# Antibody Fv variants against a MoaD/ThiS family protein

The target was a MoaD/ThiS family protein: MKLVRMKPGHGDQLLAEGDPEVAEEEQALIDAFRRQLDRGMWAAVPTLDAGRHEAVLVRDFAEVPRDAERVIFFPPAAGG

The starting Fv, with heavy (HC) and light (LC) chains each numbered sequentially: VH: QVQLQESGPGLVKPSETLSLTCTVSGFSVSDSILHWVRQAPGKGLEWLGVIIPRELNHYNTPFTSRLTISVDTSKNQFSLKLSSVTAADTAVYYCARNTWDGISHWGQGTLVTVSS VL: EIVLTQSPDFQSVTPKEKVTITCRASQSVQDYLHWYQQKPDQSPKLLIKHASTLLSGIPSRFSGSGSGTDFTLTINSLEAEDAATYYCQQDPRIPFTFGQGTKLEIK

A model of the two together, with the target as the first chain:
């Protein structure tokens, strides 16, 4: 599972990576997730669906599907 | 300076589609978190939905079948369409921008009346 | 869906007095509760974010407290310009929701 920051025009920045089935790695993912939300970032998990432009907004790591490949973080405003 | 301004018809007939545009300045719609909120006369605030970067949308549950929020990057605008309207959709409609502080920038609002 | 219930719905208040408005969430929202002021014929104005953090330019007579499900907005010495409707709002859970509002009027 990768936690990434959205960067328009630059490709996404990797923030953390780990296997949530490994306890130490899951704790590192939880901690990294919490740090981004504490900054005021928004988080979404992309979904594959007909029509395409969908994601699930998440506010707690427990809401992230355990088989999710990515969690995307984005700032609520530019320059922040 | 950041500004948001709603525009569209003030009167819509029942069963038709309500269509509003929010024109913004001082920021780009393409990398912004943008909300629509409405307020029926004499009533409280009701969140309708949000659009986030890459046009990822979330709508309030009662509106999932009727509501579309979209952006026009070339005009720096975002829009609301609400189909199959009834008198219950009469309200002041606000567009708003989410910042690091929360929903801190609001348009002045536009009244839409649904009437024959 | 998280229901926010405000109390009271309406209060008539004498200037200089302390005013307390409550907001109760049907489920925990941690500290993701925000307070708005809306004066007649105006757009809502964000006053307090994350239960207790005043936005820049908001008078210090406004304060917020609480976490989890029970929250309070306090105006320590009411001024005539504070006559408005106040809303709480949560954003950890979609759909985002507002309380039903509390209208303050000056006696």
């Amino acid at each position: 599972m990768k936690l990434v920051r959205m960067k328009p025009g630059h490709g996404d920045q990797l923030l953390a990576e780990g296997d949530p089935e490994v306890a130490e790695e899951e704790q590192a993912l939880i901690d990294a997730f919490r740090r981004q939300l504490d900054r005021g970032m928004w988080a979404a998990v992309p979904t594959l669906d007909a029509g395409r432009h969908e994601a699930v907004l998440v506010r707690d790591f427990a809401e992230v599907p355990r088989d999710a490949e990515r969690v995307i973080f984005f700032p609520p405003a530019a320059g922040g | 300076q950041v500004q948001l301004q709603e525009s569209g018809p003030g009167l819509v007939k029942p069963s038709e589609t309500l269509s509003l545009t929010c024109t913004v300045s001082g920021f780009s719609v393409s990398d912004s978190i943008l909300h629509w909120v409405r307020q029926a006369p004499g009533k409280g605030l009701e969140w309708l939905g949000v659009i986030i970067p890459r046009e990822l949308n979330h709508y309030n549950t009662p509106f999932t079948s009727r509501l579309t929020i979209s952006v026009d990057t070339s005009k720096n605008q975002f829009s609301l369409k609400l189909s199959s309207v009834t008198a219950a959709d009469t309200a002041v409609y606000y567009c708003a921008r989410n910042t690091w502080d929360g929903i801190s920038h609001w348009g002045q609002g536009t009244l839409v009346t649904v009437s024959s | 869906e998280i229901v926010l219930t405000q109390s009271p719905d309406f209060q008539s208040v004498t200037p200089k007095e302390k005013v307390t408005i409550t907001c109760r969430a049907s489920q925990s929202v941690q500290d993701y509760l925000h307070w708005y002021q809306q004066k007649p014929d105006q757009s809502p104005k964000l006053l307090i974010k994350h239960a207790s953090t005043l936005l820049s330019g908001i008078p210090s007579r406004f304060s917020g407290s609480g976490s989890g499900t029970d929250f309070t907005l306090t105006i320590n010495s009411l001024e005539a310009e504070d006559a408005a409707t106040y809303y709480c709002q949560q954003d950890p859970r979609i759909p985002f929701t507002f309380g039903q509002g509390t209208k303050l009027e000056i006696k």

All structures and binding outcomes described here were computed, and none was measured.

## HC Asn57Asp

HC Asn57, in CDR-H2, only grazed target His53. According to the prediction, the Asp mutant bound less well than the starting design. It could not be placed reliably on the target, but the added negative charge may have been unwelcome near target Glu54.

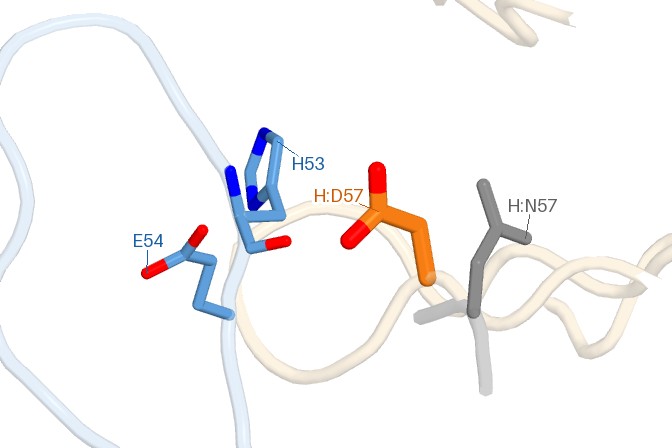
HC Asn57Asp beside target His53 and Glu54, with the old side chain gray, the new one orange and target residues blue. The close-ups each come from a single predicted structure, whose polar contacts are dashed; the description keeps to bonds found in a majority of the models.

## HC Arg54Asp and HC His58Tyr

In CDR-H2, Arg54 lay against target Met6 and formed a salt bridge with Asp12, while HC His58 hydrogen-bonded to the target backbone at Ala55 and Leu57. With both swaps, predicted binding fell steeply, and no dependable pose emerged. Asp would face a like charge and Tyr might not reproduce the histidine's hydrogen bonds, so either could have been responsible.

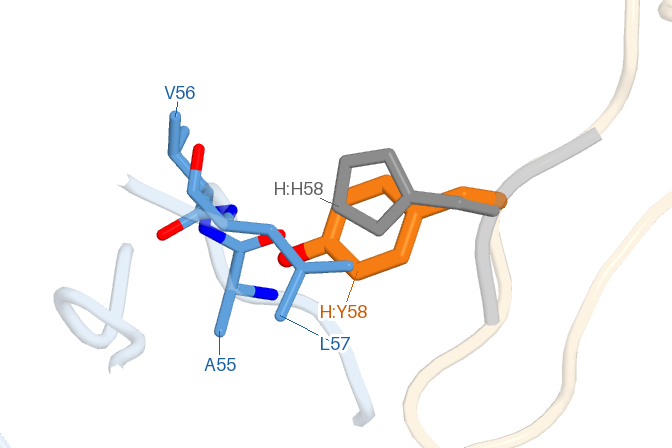
HC His58Tyr, overlaid on the earlier pose, with target Ala55, Val56 and Leu57.

## LC Tyr32His

LC Tyr32, in CDR-L1, made glancing contact with target Leu37 and Arg59. The model indicated that His here would probably compromise binding. The mutant's placement was uncertain, and such light contacts did not explain the loss.

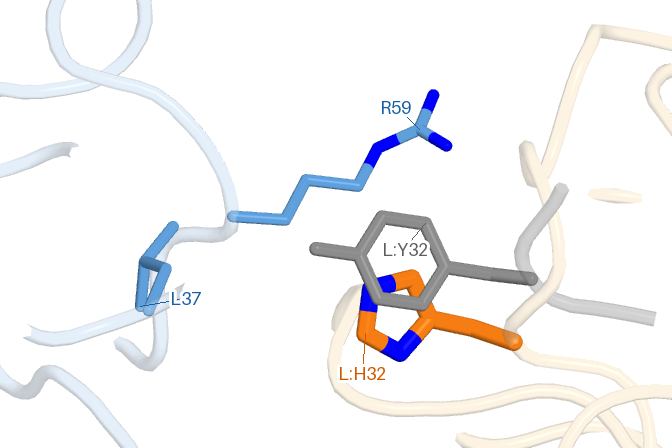
LC Tyr32His with target Leu37 and Arg59.

## HC Glu55Thr and LC Ile94Trp

Glu55 in CDR-H2 brushed target His53, and Ile94 in CDR-L3 rested on target Leu57. Judged against the start, which was still the current lead, the pair diminished computed binding. There was no trustworthy structure to inspect. Trp may have been too bulky beside the target strand, although neither swap was tested alone.

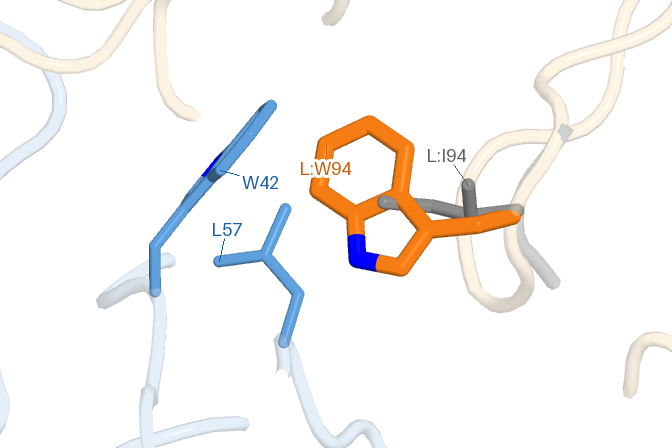
LC Ile94Trp, overlaid on the earlier pose, with target Trp42 and Leu57.

## HC Leu56Ile and LC Tyr32Phe

Leu56 in CDR-H2 sat against target His53 and Ala55, while LC Tyr32 skimmed target Leu37 and Arg59. Checked in silico, this mutant looked like a downgrade, and its binding mode was unresolved. Moving a side-chain branch toward the backbone and removing a hydroxyl are both conservative changes, but apparently one or both mattered.

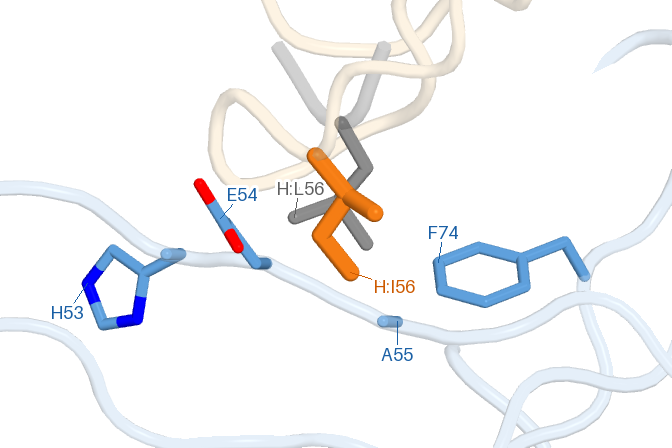
HC Leu56Ile with target His53, Glu54, Ala55 and Phe74.

## HC Glu55Asp and HC Trp100Tyr

HC Glu55 just reached target His53. Trp100, in CDR-H3, covered target Gly40, Met41, Pro75 and Pro76 and hydrogen-bonded to the Ala77 backbone. When the swaps were modeled, the complex was about as stable as before, and neither was kept.

Asp55 settled against target His53. Tyr100 lost target Met41 and the hydrogen bond but kept the other contacts and leaned on target Ala77, as did HC Thr99. The smaller aromatic ring seemed adequate, though gains and losses may have canceled.

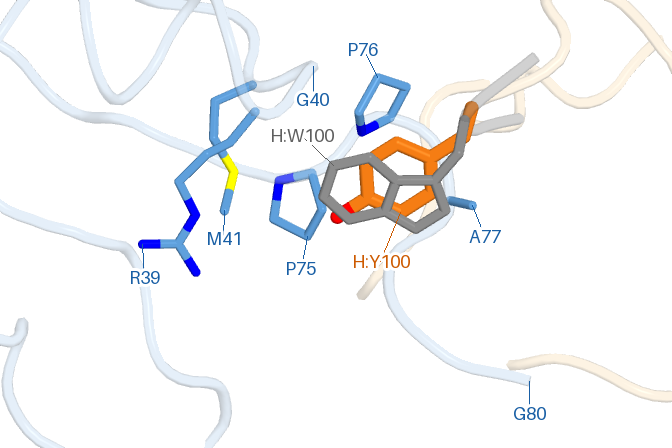
HC Trp100Tyr with target Gly40, Met41, Pro75, Pro76 and Ala77.

## HC Thr99Ile

HC Thr99, in CDR-H3, lay at the fringe of target Pro76 and Ala77. The Ile mutant was predicted to bind more weakly than the current lead and gave no reliable pose. Exchanging a hydroxyl for extra hydrocarbon may have disturbed the loop that presented HC Trp100.

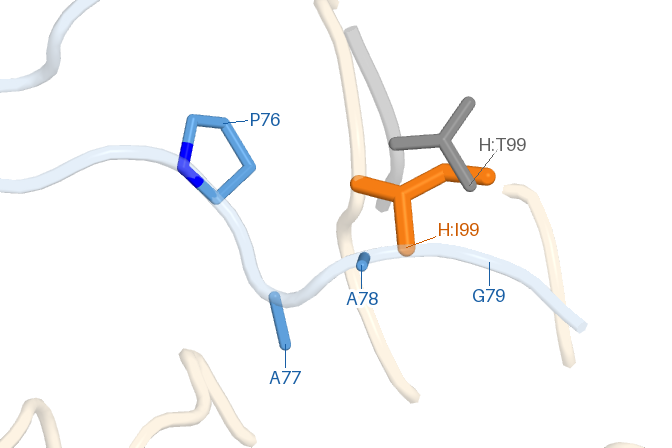
HC Thr99Ile with target Pro76, Ala77, Ala78 and Gly79.

## HC Arg54Lys

This swap kept the positive charge where HC Arg54 met target Met6 and Asp12. Computed binding went down. The new contacts could not be assigned, but charge alone seemed insufficient: arginine's flat guanidinium can engage a carboxylate and pack against neighbors in ways that lysine's amine cannot.

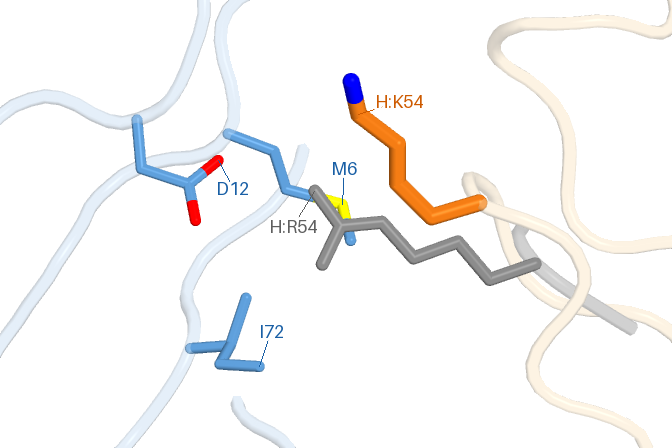
HC Arg54Lys with target Met6, Asp12 and Ile72.

## LC Pro92Tyr

LC Pro92, in CDR-L3, rested against target Arg59. The prediction was that Tyr would greatly improve binding, and this mutant became the current lead.

Tyr92 retained the contact, and neighboring LC Asp91 gained a backbone hydrogen bond to target Arg59. Removing proline's constraint probably let the loop adjust, while the aromatic ring offered a broad surface well suited to arginine.

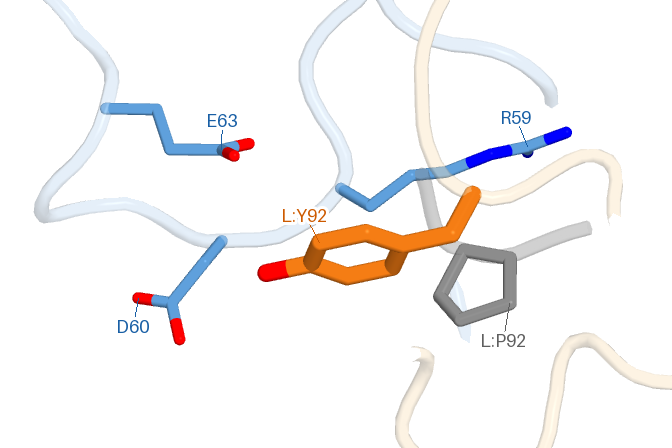
LC Pro92Tyr with target Arg59, Asp60 and Glu63.

## HC Asp31Gly

HC Asp31, in CDR-H1, scarcely reached target Ala78. Compared with the current lead, Gly made essentially no difference to predicted binding and was not carried forward. It had the same marginal contact, suggesting that this side chain contributed little.

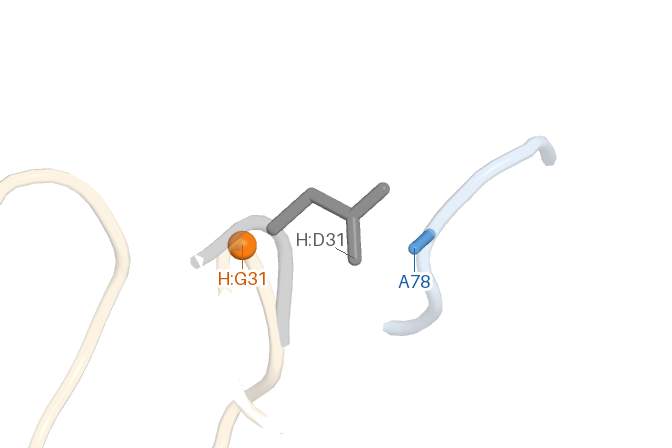
HC Asp31Gly with target Ala78.

## HC Tyr59His and HC Thr99Ile

Tyr59, in CDR-H2, had no persistent target contact, and HC Thr99 lightly touched target Pro76 and Ala77. In silico, the combination was a severe downgrade.

Neither new side chain gained a contact, but HC Trp100 lost its packing against target Gly40, Pro75 and Pro76. That fitted the idea that Ile99, already unfavorable alone, unsettled CDR-H3, though His59 could have added to the damage.

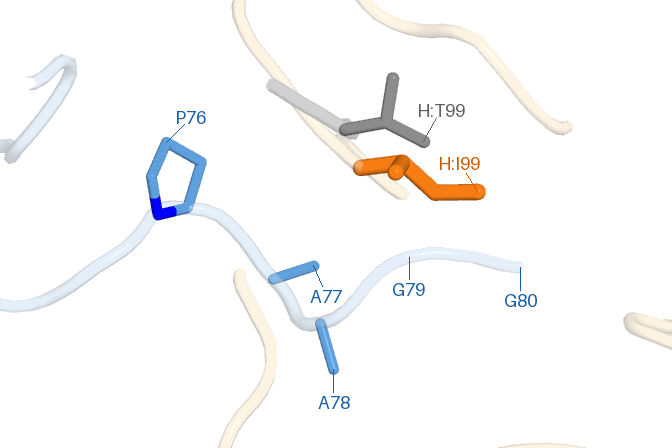
HC Thr99Ile with the target segment from Pro76 to Gly80.

## LC Gln30Arg and LC Ile94Thr

Gln30, in CDR-L1, hydrogen-bonded to target Asp60, and LC Ile94 lay on target Leu57. Together the swaps stabilized the modeled complex, and both joined Tyr92 in the current lead.

Arg30 formed a salt bridge with target Asp60, while Thr94 stayed against target Leu57 and bonded to its backbone through both main chain and side chain. Further main-chain bonds linked HC Asn57 to target Ala55 and LC Tyr92 to target Arg59. LC Asp91 met target Trp42, and HC Trp100 left target Gly80. Charge pairing and a polar partner for the strand were both plausible benefits, but their shares could not be separated.

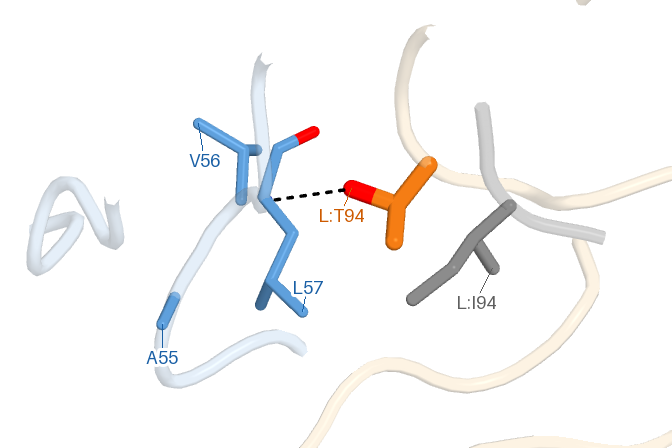
LC Ile94Thr with target Ala55, Val56 and Leu57.

## LC Tyr32Lys

In the current lead, LC Tyr32 packed against target Arg59. By the prediction, the Lys mutant bound less well. Lys32 found no steady partner, LC Asp91 lost target Trp42, and LC Tyr92 lost target Asp60 and Glu63, although HC Trp100 regained its bond to the target Ala77 backbone. A flexible cation was probably a poor substitute for tyrosine beside an arginine.

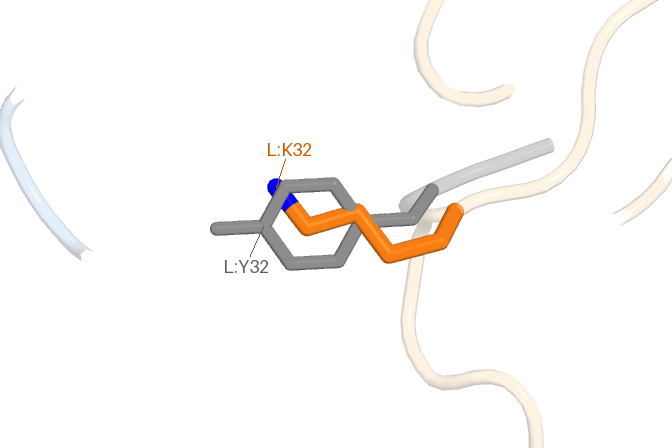
LC Tyr32Lys, with the earlier binder overlaid on the new pose and no target residue near enough to draw.

## HC Asn57Thr and HC Trp100Tyr

By now HC Asn57 made main-chain bonds with target Glu54 and Ala55 and also engaged the Glu54 side chain. HC Trp100 lay over target Gly40 and Pro76. Predicted binding went up with the two swaps, and both entered the current lead.

Thr57 kept the bond to target Ala55 but exchanged Glu54 for the backbones of Arg52 and His53. Tyr100 added packing against target Ala77, while LC Asp91 lost target Trp42. Tyr100 had earlier belonged to a neutral pair, which hinted that the rearranged backbone bonding mattered, but the background differed and Thr57 was never tested alone.

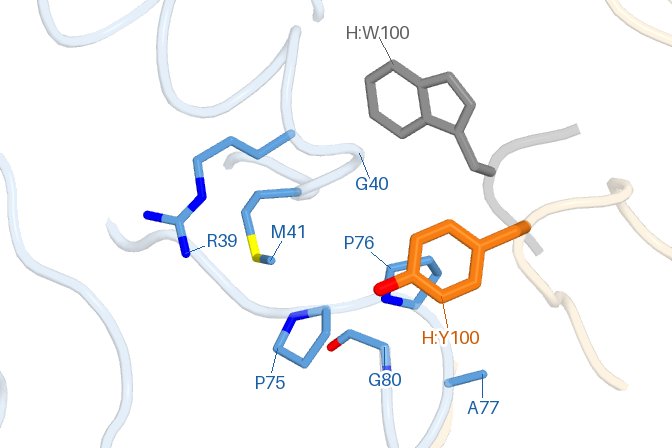
HC Trp100Tyr with target Gly40, Pro76, Ala77 and their neighbors.

## HC Pro53Tyr and LC Arg30Ser

Pro53, in CDR-H2, nestled against target Met6 and Phe74. LC Arg30 paired with target Asp60 and bonded to the Arg59 backbone. Against the current lead, this mutant showed sharply diminished binding in the model.

Tyr53 kept target Met6 but left Phe74 for Pro8, Pro75 and the Ala77 backbone. HC Arg54 lost target Met6 and Asp12, HC Ile52 lost target Leu57, and LC Ser30 made no lasting contact. New contacts from HC Leu56 to target Met6 and LC Tyr92 to target Arg59 did not compensate. The large ring probably displaced CDR-H2 and Ser seemed too short to reach, so both may have contributed.

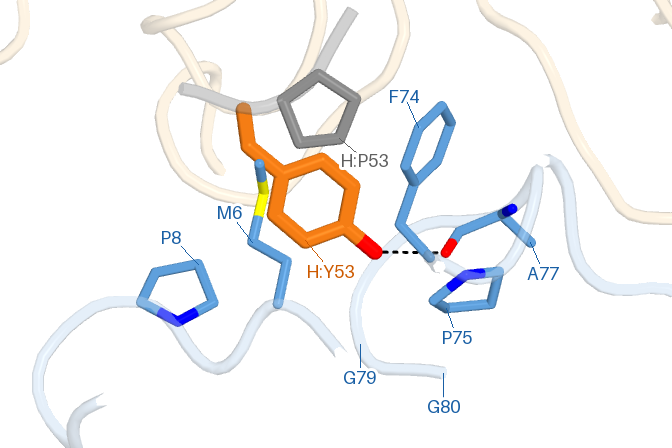
HC Pro53Tyr with target Met6, Pro8, Phe74, Pro75 and Ala77.

## The final design and what the predictions favor

The best design combined HC Asn57Thr and Trp100Tyr with LC Gln30Arg, Pro92Tyr and Ile94Thr. It was predicted to bind far better than the start, with a confidently modeled interface.

Its sequence: VH: QVQLQESGPGLVKPSETLSLTCTVSGFSVSDSILHWVRQAPGKGLEWLGVIIPRELTHYNTPFTSRLTISVDTSKNQFSLKLSSVTAADTAVYYCARNTYDGISHWGQGTLVTVSS VL: EIVLTQSPDFQSVTPKEKVTITCRASQSVRDYLHWYQQKPDQSPKLLIKHASTLLSGIPSRFSGSGSGTDFTLTINSLEAEDAATYYCQQDYRTPFTFGQGTKLEIK

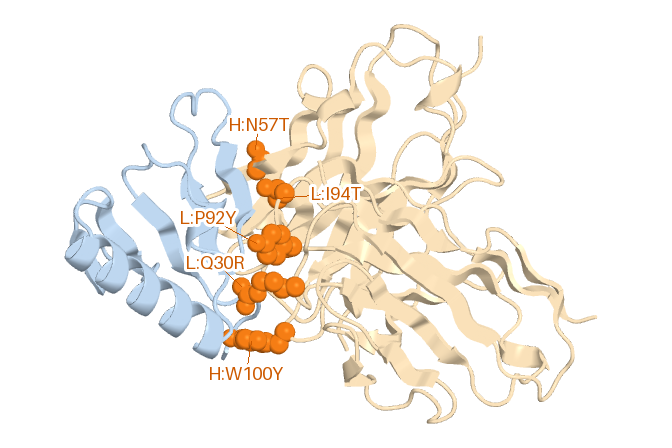
The whole final complex, with the target pale blue, the binder pale orange and side chains that differ from the start as orange spheres.

The predictions favored a largely nonpolar center, with HC Ile33, Ile52 and Pro53 and LC Phe96 covering target Met6, Trp42, Leu57 and Phe74, and an aromatic at HC 100 over target Gy40 and Pro76. Along the target backbone from Arg52 to Leu57, they favored hydrogen-bonding partners: HC Thr57, HC His58 and LC Thr94.

Around target Arg59, they preferred tyrosines at LC 32 and LC 92, the latter giving the clearest gain from a single swap. Arginines at HC 54, LC 30 and LC 93 suited target Asp12, Asp60 and Glu63, respectively.

They disfavored Lys at HC 54, Asp at HC 57, Ile at HC 99, and His or Lys at LC 32. An acid at HC 54 and larger rings at HC 53, HC 58 or LC 94 also looked worth avoiding, though that evidence came only from paired swaps.